# Fitting a helical minibinder to a TPR repeat protein

This site poses a problem of mixed chemistry. The target, a tetratricopeptide (TPR) repeat protein from Nonomuraea, presents leucine, valine and phenylalanine on its helices and a tryptophan in a loop, all interspersed with charged and polar groups. A binder must cover the greasy surface without burying polar atoms that have no partner.

Target sequence: MNNLGLALREVRRFEEAIAAHEQATAIHREVGDRHAEGRALNNVGIALQQVWRFEEAIASHQQAATIFEAFGDHYSRDIALANLAEDRRLRDE

Starting binder, 92 residues: MTEKQRELFEFIERKFKKFEKKAKKLLKKFPKSHKVAKKVRKDLKEIEKAYKEAKKIVEDPKSSPESIEKAMAIFAIVLMQLVKDLRTLKAQ

This is the structural model for those sequences.
Amino acid sequence: MNNLGLALREVRRFEEAIAAHEQATAIHREVGDRHAEGRALNNVGIALQQVWRFEEAIASHQQAATIFEAFGDHYSRDIALANLAEDRRLRDE
Amino acid sequence: MTEKQRELFEFIERKFKKFEKKAKKLLKKFPKSHKVAKKVRKDLKEIEKAYKEAKKIVEDPKSSPESIEKAMAIFAIVLMQLVKDLRTLKAQ
């Protein structure tokens, strides 16, 4: 398996993560599952980081952290904040 | 190509040139047999290929927006692999 094949799979994964975020937003509005939205935002942020879209990644991770904080889920919040810090470090490095 | 796409490509291109320079400098400190250094050398070959393809597609006025986005994503992902392996090598 070569790096091109791996890269193409990663591109598809990132597109799926973005689509899942859009679905999670719609589901949240209808069923109130904000915690799932937080997870989707964190996943989209990780995907955006891999393709060097750091400003969008920072925004997604910040929104995820805000949602997790509102739920009292400090474990997930701290993961999202660590991802946000990594986004900034990679952007600025 | 959109203005946002151009700005992103130029950003990734600047980062590529910076990390390529850092990698070549750091590699001088390691023998050719070093396991992580071998990975970084392979990454450099792969990123040079990905960059040439992305630049060709970005500069071709006939390129579709989809082909530009795909080529930029491949370039970005391959560059991220170099950055990760370079971080590992620096920790050696």

All structures and outcomes here are computed, with predicted complexes judged at their interface and nothing measured. Each round makes substitutions in the template, meaning the best design so far, and is compared with it.

## Round 1: A76I

Is A76I predicted to be good or bad for binding? Very bad. In the template, Ala76 on the binder's third helix rests against target Val51 and Trp52, and its backbone hydrogen-bonds to the tryptophan. The variant has no reliable pose to inspect, but a branched side chain may be too bulky in these surroundings. The template stays.

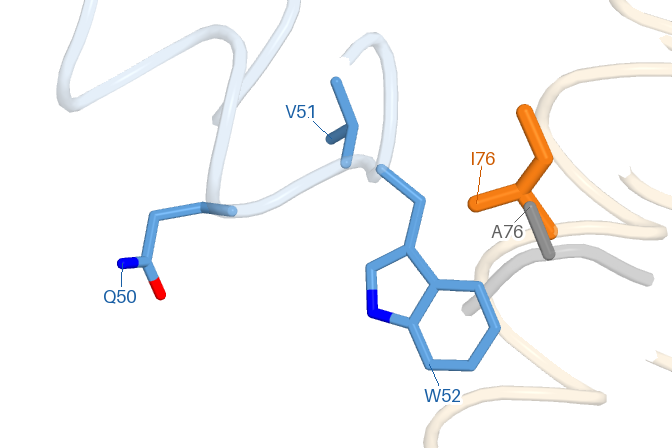
A76I beside target Gln50, Val51 and Trp52, with the old side chain gray, the new one orange and target residues blue. These views use one predicted model apiece and draw its polar contacts as dashes; the description keeps to bonds found in a majority of the models.

## Round 2: A76V + M80N + R87K

Is predicted binding preserved in the A76V + M80N + R87K variant? No, it falls sharply. Binder Met80 covers target Trp52, Phe54 and Leu90, whereas the shorter, polar Asn80 reaches only Trp52. Val76 loses the backbone hydrogen bond, and Lys87 swaps a salt bridge with target Glu86 for one with Glu93. Lost hydrophobic cover may matter, though no substitution is isolated. None is kept.

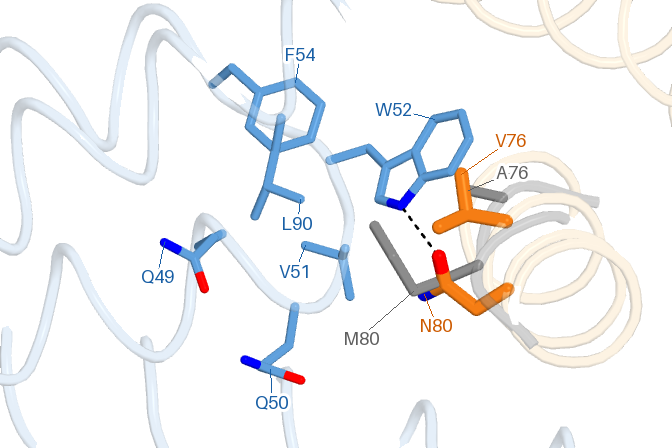
M80N and A76V near target Val51, Trp52, Phe54 and Leu90.

## Round 3: K15R + F19I + E46D

Does K15R + F19I + E46D affect how the binder binds? It seems to: predicted binding weakens greatly. On the template's first helix, Lys15 lies against target Trp52 and hydrogen-bonds to the backbone of Arg91 and Glu93, while Phe19 touches Glu93. Binder Glu46 meets target Asn3. Preserving charge and hydrophobicity is apparently not enough, but without a dependable pose the cause stays open. The template stands.

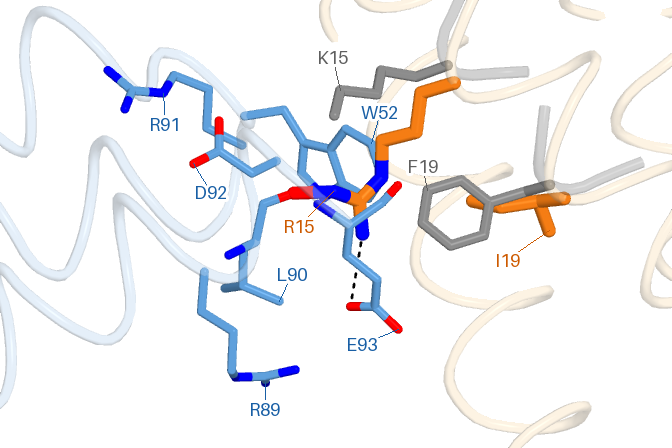
K15R and F19I with target Trp52 and the stretch from Arg89 to Glu93.

## Round 4: F11Y + I77A

Is F11Y + I77A good or bad for modelled binding? Bad. Binder Tyr11 keeps the phenylalanine's contacts with target Phe54 and Arg91, adding Trp52 and a hydrogen bond to the Arg91 backbone. Ala77, however, only grazes the target, where Ile77 covers Ala7, Glu10, Val11, Phe14 and Val51. Leaving that patch unfilled may outweigh the new bond. Both substitutions are dropped.

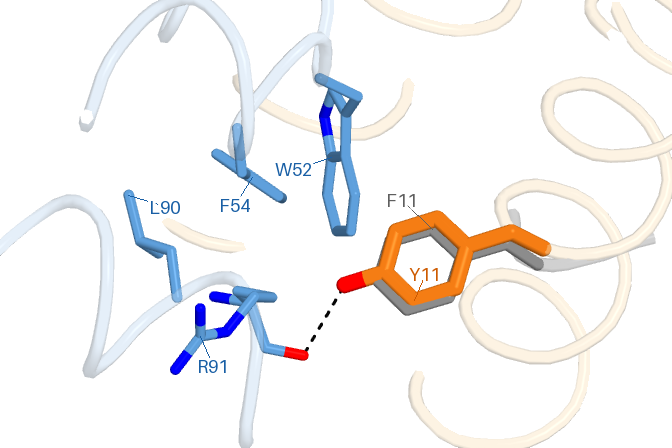
F11Y among target Trp52, Phe54, Leu90 and Arg91.

## Round 5: K15Y + V83I

Does predicted binding survive K15Y + V83I? No, it is greatly reduced. Binder Lys15 and Val83 both lean on target Trp52 in the template. Tyrosine lacks lysine's flexible reach and charged tip, and isoleucine adds bulk. Either could disturb the fit, but no trustworthy pose emerges to tell which. The template is unchanged.

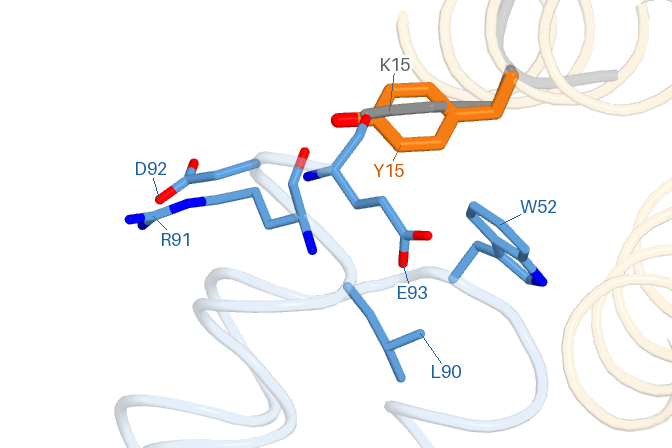
K15Y, with the variant laid onto the earlier design's pose, near target Trp52, Arg91 and Glu93.

## Round 6: I77A + R87K

Does I77A + R87K make a difference to binding? It seems to: the prediction is far weaker. Alanine again removes most of the side chain covering the target's Val11 patch, and lysine replaces the arginine paired with target Glu86. The variant cannot be placed with confidence, so their separate effects are unknown. Neither is carried forward.

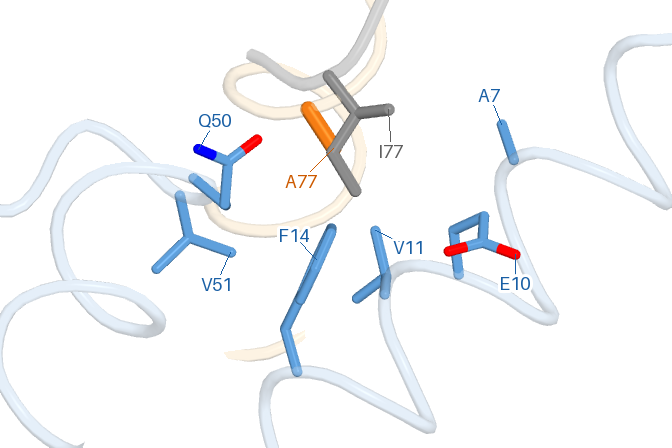
I77A facing target Ala7, Glu10, Val11, Phe14 and Val51.

## Round 7: K22W + A76G + I77L

Good or bad for predicted binding: K22W + A76G + I77L? Neither. Binder Leu77 covers much the same patch as isoleucine, and Gly76 gives up side-chain packing but retains the backbone bond to target Trp52. Binder Trp22, like the lysine it replaces, just brushes target Glu93. The main interactions seem to survive, and the template stays.

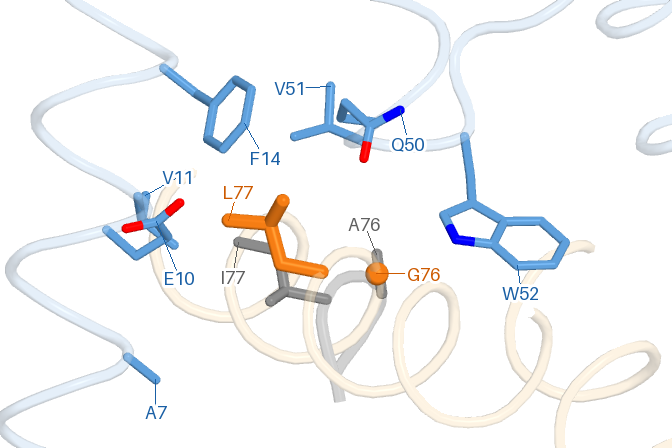
I77L and A76G near target Val11, Phe14, Gln50, Val51 and Trp52.

## Round 8: L79F

Is modelled binding preserved with L79F? No, it is reduced. Binder residue 79 touches target Trp52 either way, but binder Ile77 loses target Ala7, and binder Lys84 loses its hydrogen bond to Gln50. The rigid ring may fit less well than leucine and shift the helix. Leu79 is retained.

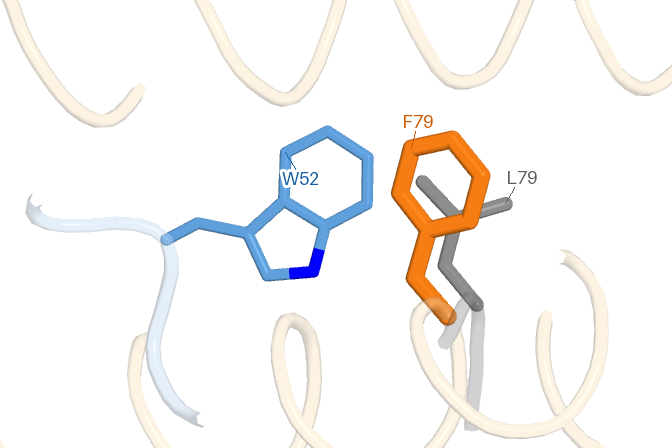
L79F next to target Trp52.

## Round 9: L8Q + A76I + I77G

Does L8Q + A76I + I77G affect binding? It seems to: predicted binding improves. Binder Leu8 hardly reaches the target, whereas the Gln8 amide hydrogen-bonds to the backbone of Trp52. Ile76 and Gly77 make only glancing contacts, and binder Met80 leaves target Phe54 and Leu90.

The new bond may help, and glycine may let the third helix resettle, which could explain why Ile76 is now tolerated. Credit cannot be divided, and all three substitutions enter the new template.

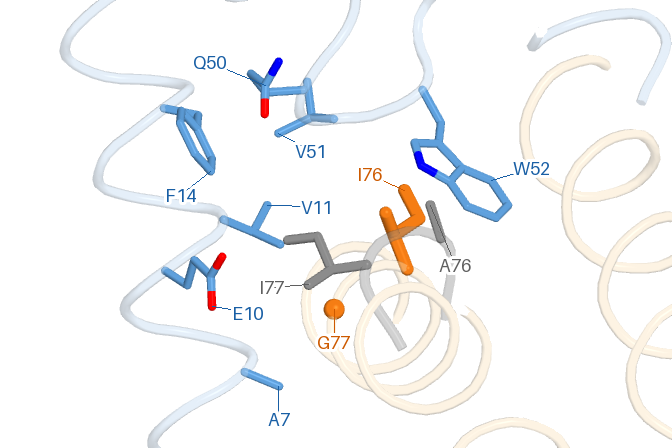
I77G and A76I near target Ala7, Val11, Val51 and Trp52.

## Round 10: S33D

Is S33D expected to be good or bad for binding? Neither good nor bad. Position 33 lies in a binder loop, and neither serine nor aspartate makes lasting contact with the target, so the added charge has little to act on. Ser33 stays.

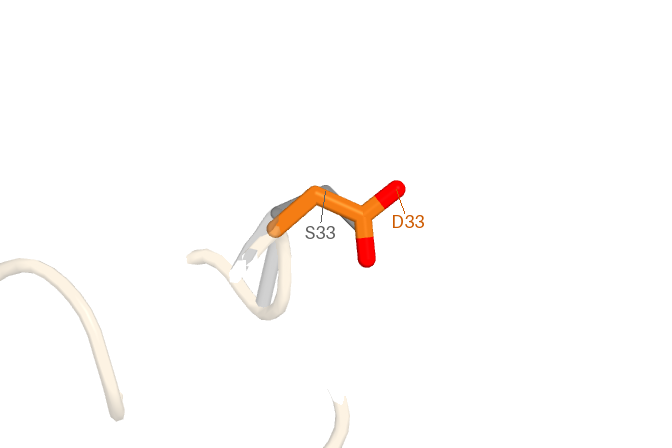
S33D, with the old binder laid onto the new pose and no target residue close enough to draw.

## Round 11: A73E

Does predicted binding hold up with A73E? No, it declines. Binder Ala73 sits against target Val11. Glutamate keeps that contact and forms a salt bridge with target Arg12, but also approaches target Glu15. Repulsion and the cost of stripping water from a carboxylate plausibly exceed the gain. The template keeps alanine.

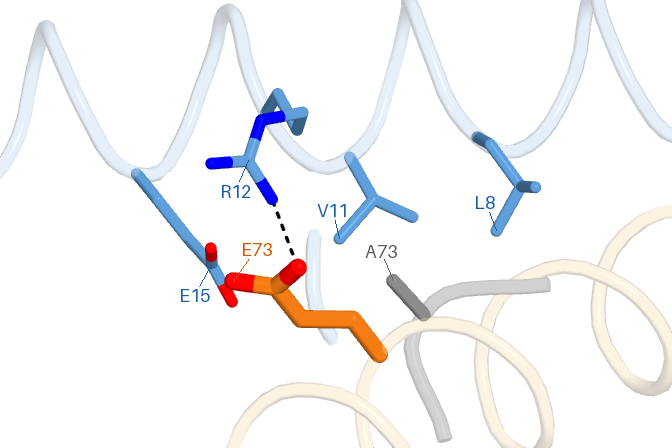
A73E among target Leu8, Val11, Arg12 and Glu15.

## Round 12: L79I

Does L79I alter binding? It seems to: computed binding weakens sharply. Both isomers touch target Trp52, so the contacts do not explain the loss. With phenylalanine also faring worse here, leucine's particular shape appears to matter, and it remains in the template.

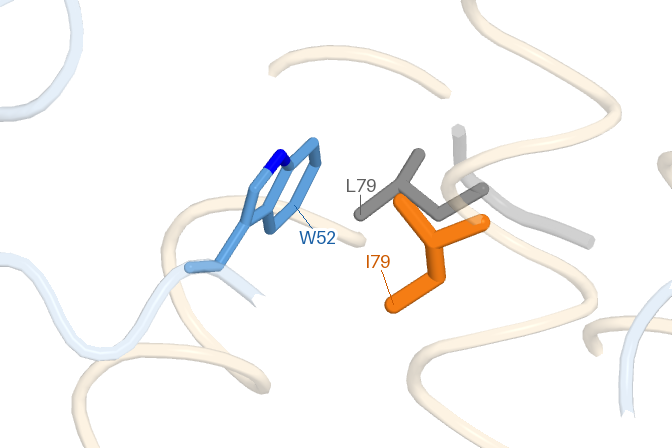
L79I beside target Trp52.

## Round 13: F75L

Is F75L good or bad for predicted binding? Neither, perhaps because binder residue 75 has no steady hold on the target in either form. Nearby contacts shuffle: binder Phe11 and Phe19 reach target Trp52 as Ile12 leaves it, and binder Asp43 hydrogen-bonds to target Asn3. With no net gain, the template stands.

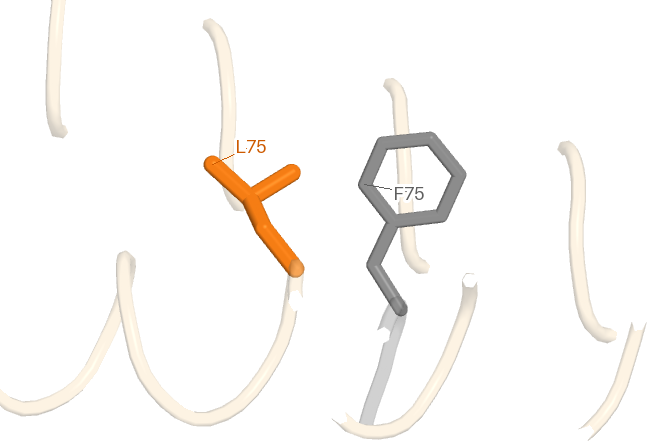
F75L, with no target residue near enough to be drawn.

## Round 14: K4S + V78Y

Is computed binding preserved in K4S + V78Y? No, it drops steeply. Binder Tyr78 reaches target Asn3 and Leu4 and hydrogen-bonds to the Leu4 backbone, where valine only skims the surface. Ser4 loses the lysine's contact with target Glu56. That loss, or crowding by the ring, could be responsible. Both substitutions are discarded.

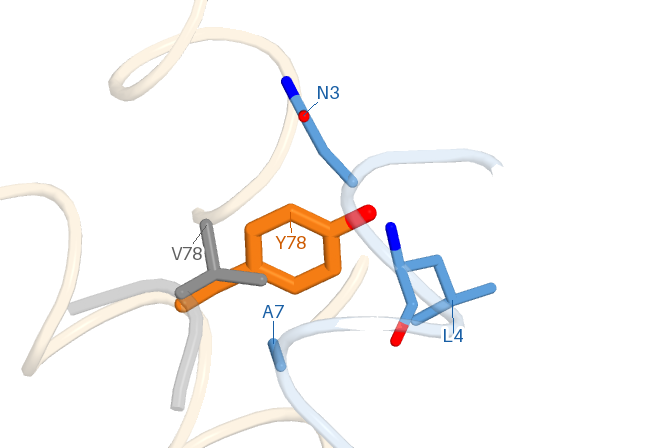
V78Y near target Asn3, Leu4 and Ala7.

## Round 15: I12L + F75L

Does I12L + F75L affect binding? It seems to: modelled binding strengthens. Binder Leu12 lies against target Trp52, as isoleucine does, and Leu75 stays off the target. The Phe19 and Asp43 contacts of round 13 return, this time with residue 12 still on the tryptophan. Since F75L alone is neutral, I12L probably supplies the gain, at least in this pairing. This becomes the template.

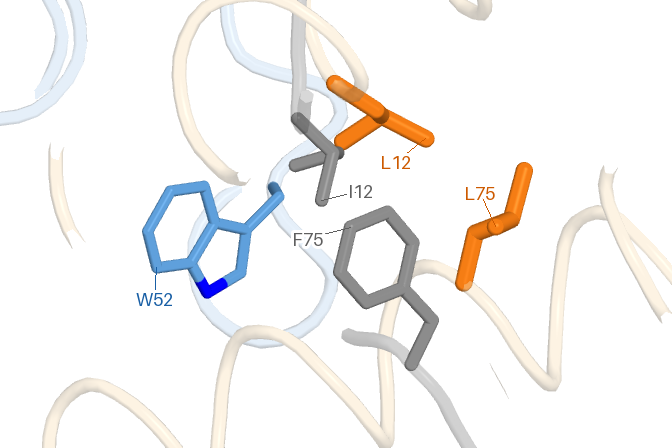
I12L and F75L, shown with target Trp52.

## Round 16: D43Q + G77F

Good or bad for expected binding: D43Q + G77F? Very bad. Gln43, on the binder's second helix, loses the aspartate's hydrogen bond to target Asn3. Phe77 presses on target Leu6, Ala7 and Glu10, where glycine makes only light contact, and binder Leu12 and Phe19 both leave Trp52. The ring may lever the binder out of position, though the lost bond could also contribute. The template is kept.

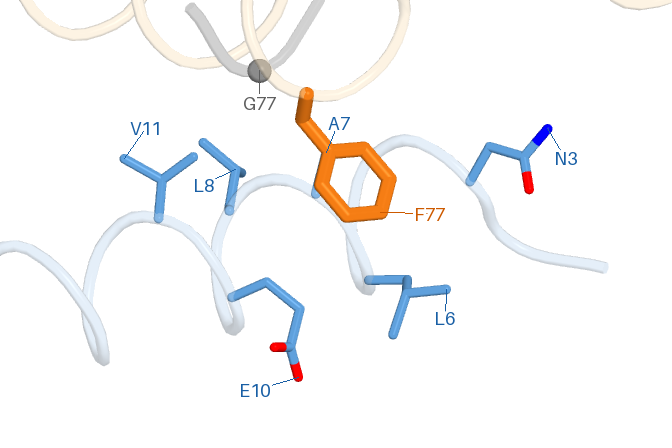
G77F facing target Leu6, Ala7, Glu10 and Val11.

## Round 17: I76A

Is predicted binding preserved with I76A? Preserved and improved. Binder Ile76 touches target Val11 and Val51, and alanine keeps only Val51. Yet binder Met80 gains target Ala7 and Phe14, and binder Gln81 reaches target Leu4. The smaller side chain probably lets the helix sit closer, consistent with round 1. Ala76 joins the template.

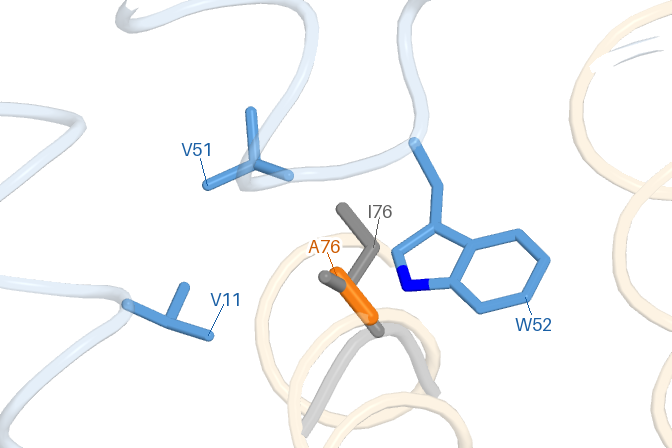
I76A beside target Val11, Val51 and Trp52.

## Round 18: F19L + A50Y + M80A

Does F19L + A50Y + M80A change binding? It seems to: predicted binding weakens greatly. Binder Met80 spans target Ala7, Glu10, Val11 and Phe14, while Ala80 touches only Trp52. Leu19 scarcely reaches that tryptophan, which Phe19 rests on, and Tyr50, like the alanine, merely grazes the target. Lost hydrophobic packing is a likely cause, though no substitution is isolated. None is adopted.

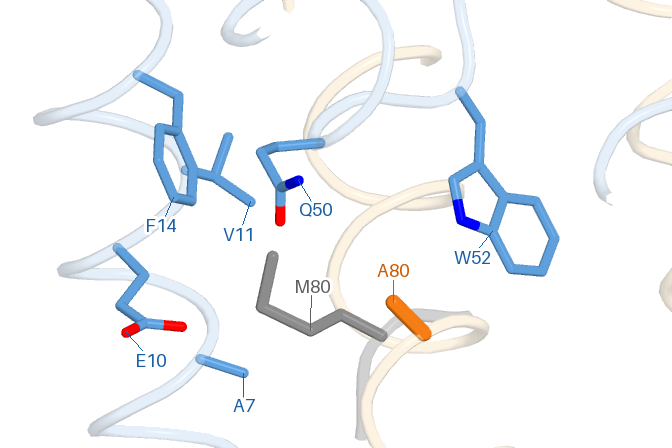
M80A near target Ala7, Glu10, Val11, Phe14 and Trp52.

## The design with L8Q + I12L + F75L + I77G

The best design overall comes from round 17. It has a confidently modelled interface and is predicted to bind far better than the starting binder.

Final sequence: MTEKQREQFEFLERKFKKFEKKAKKLLKKFPKSHKVAKKVRKDLKEIEKAYKEAKKIVEDPKSSPESIEKAMAILAGVLMQLVKDLRTLKAQ

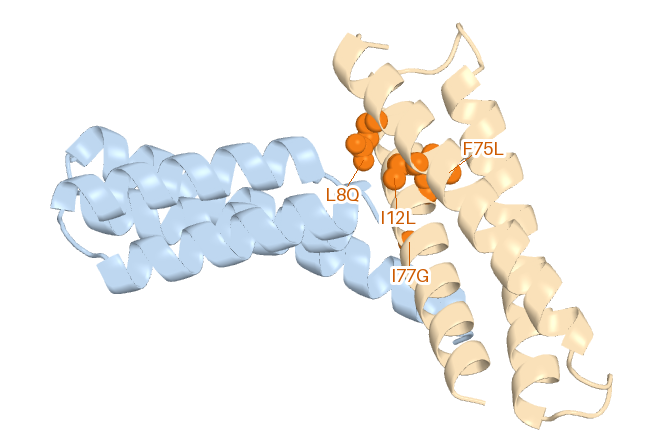
The whole final complex, with the target pale blue, the binder pale orange and side chains that differ from the start as orange spheres.

The predictions favor surrounding target Trp52 with well-fitted hydrocarbon from binder Leu12, Phe19, Leu79, Val83 and the stem of Lys15. Leucine is preferred at 79 over both isoleucine and phenylalanine. Binder Phe11 supplies an aromatic face for target Phe54 and Arg91.

On the third helix, the models favor small residues at 76 and 77, alongside a long, hydrophobic Met80 covering the target's Ala7, Val11 and Phe14, with Ile74 on target Leu8. Around the edge, polar side chains find partners: binder Gln8 bonds to the Trp52 backbone, Lys15 and Lys18 to the backbone at the target's C-terminus, and Asp43 and Glu46 to target Asn3 and Asn2.

The predictions argue against bulk at binder position 76 and an acid at 73. Less certainly, since these occur only in combinations, they disfavor aromatic rings at 77 or 78, replacing Lys15 and shortening Met80.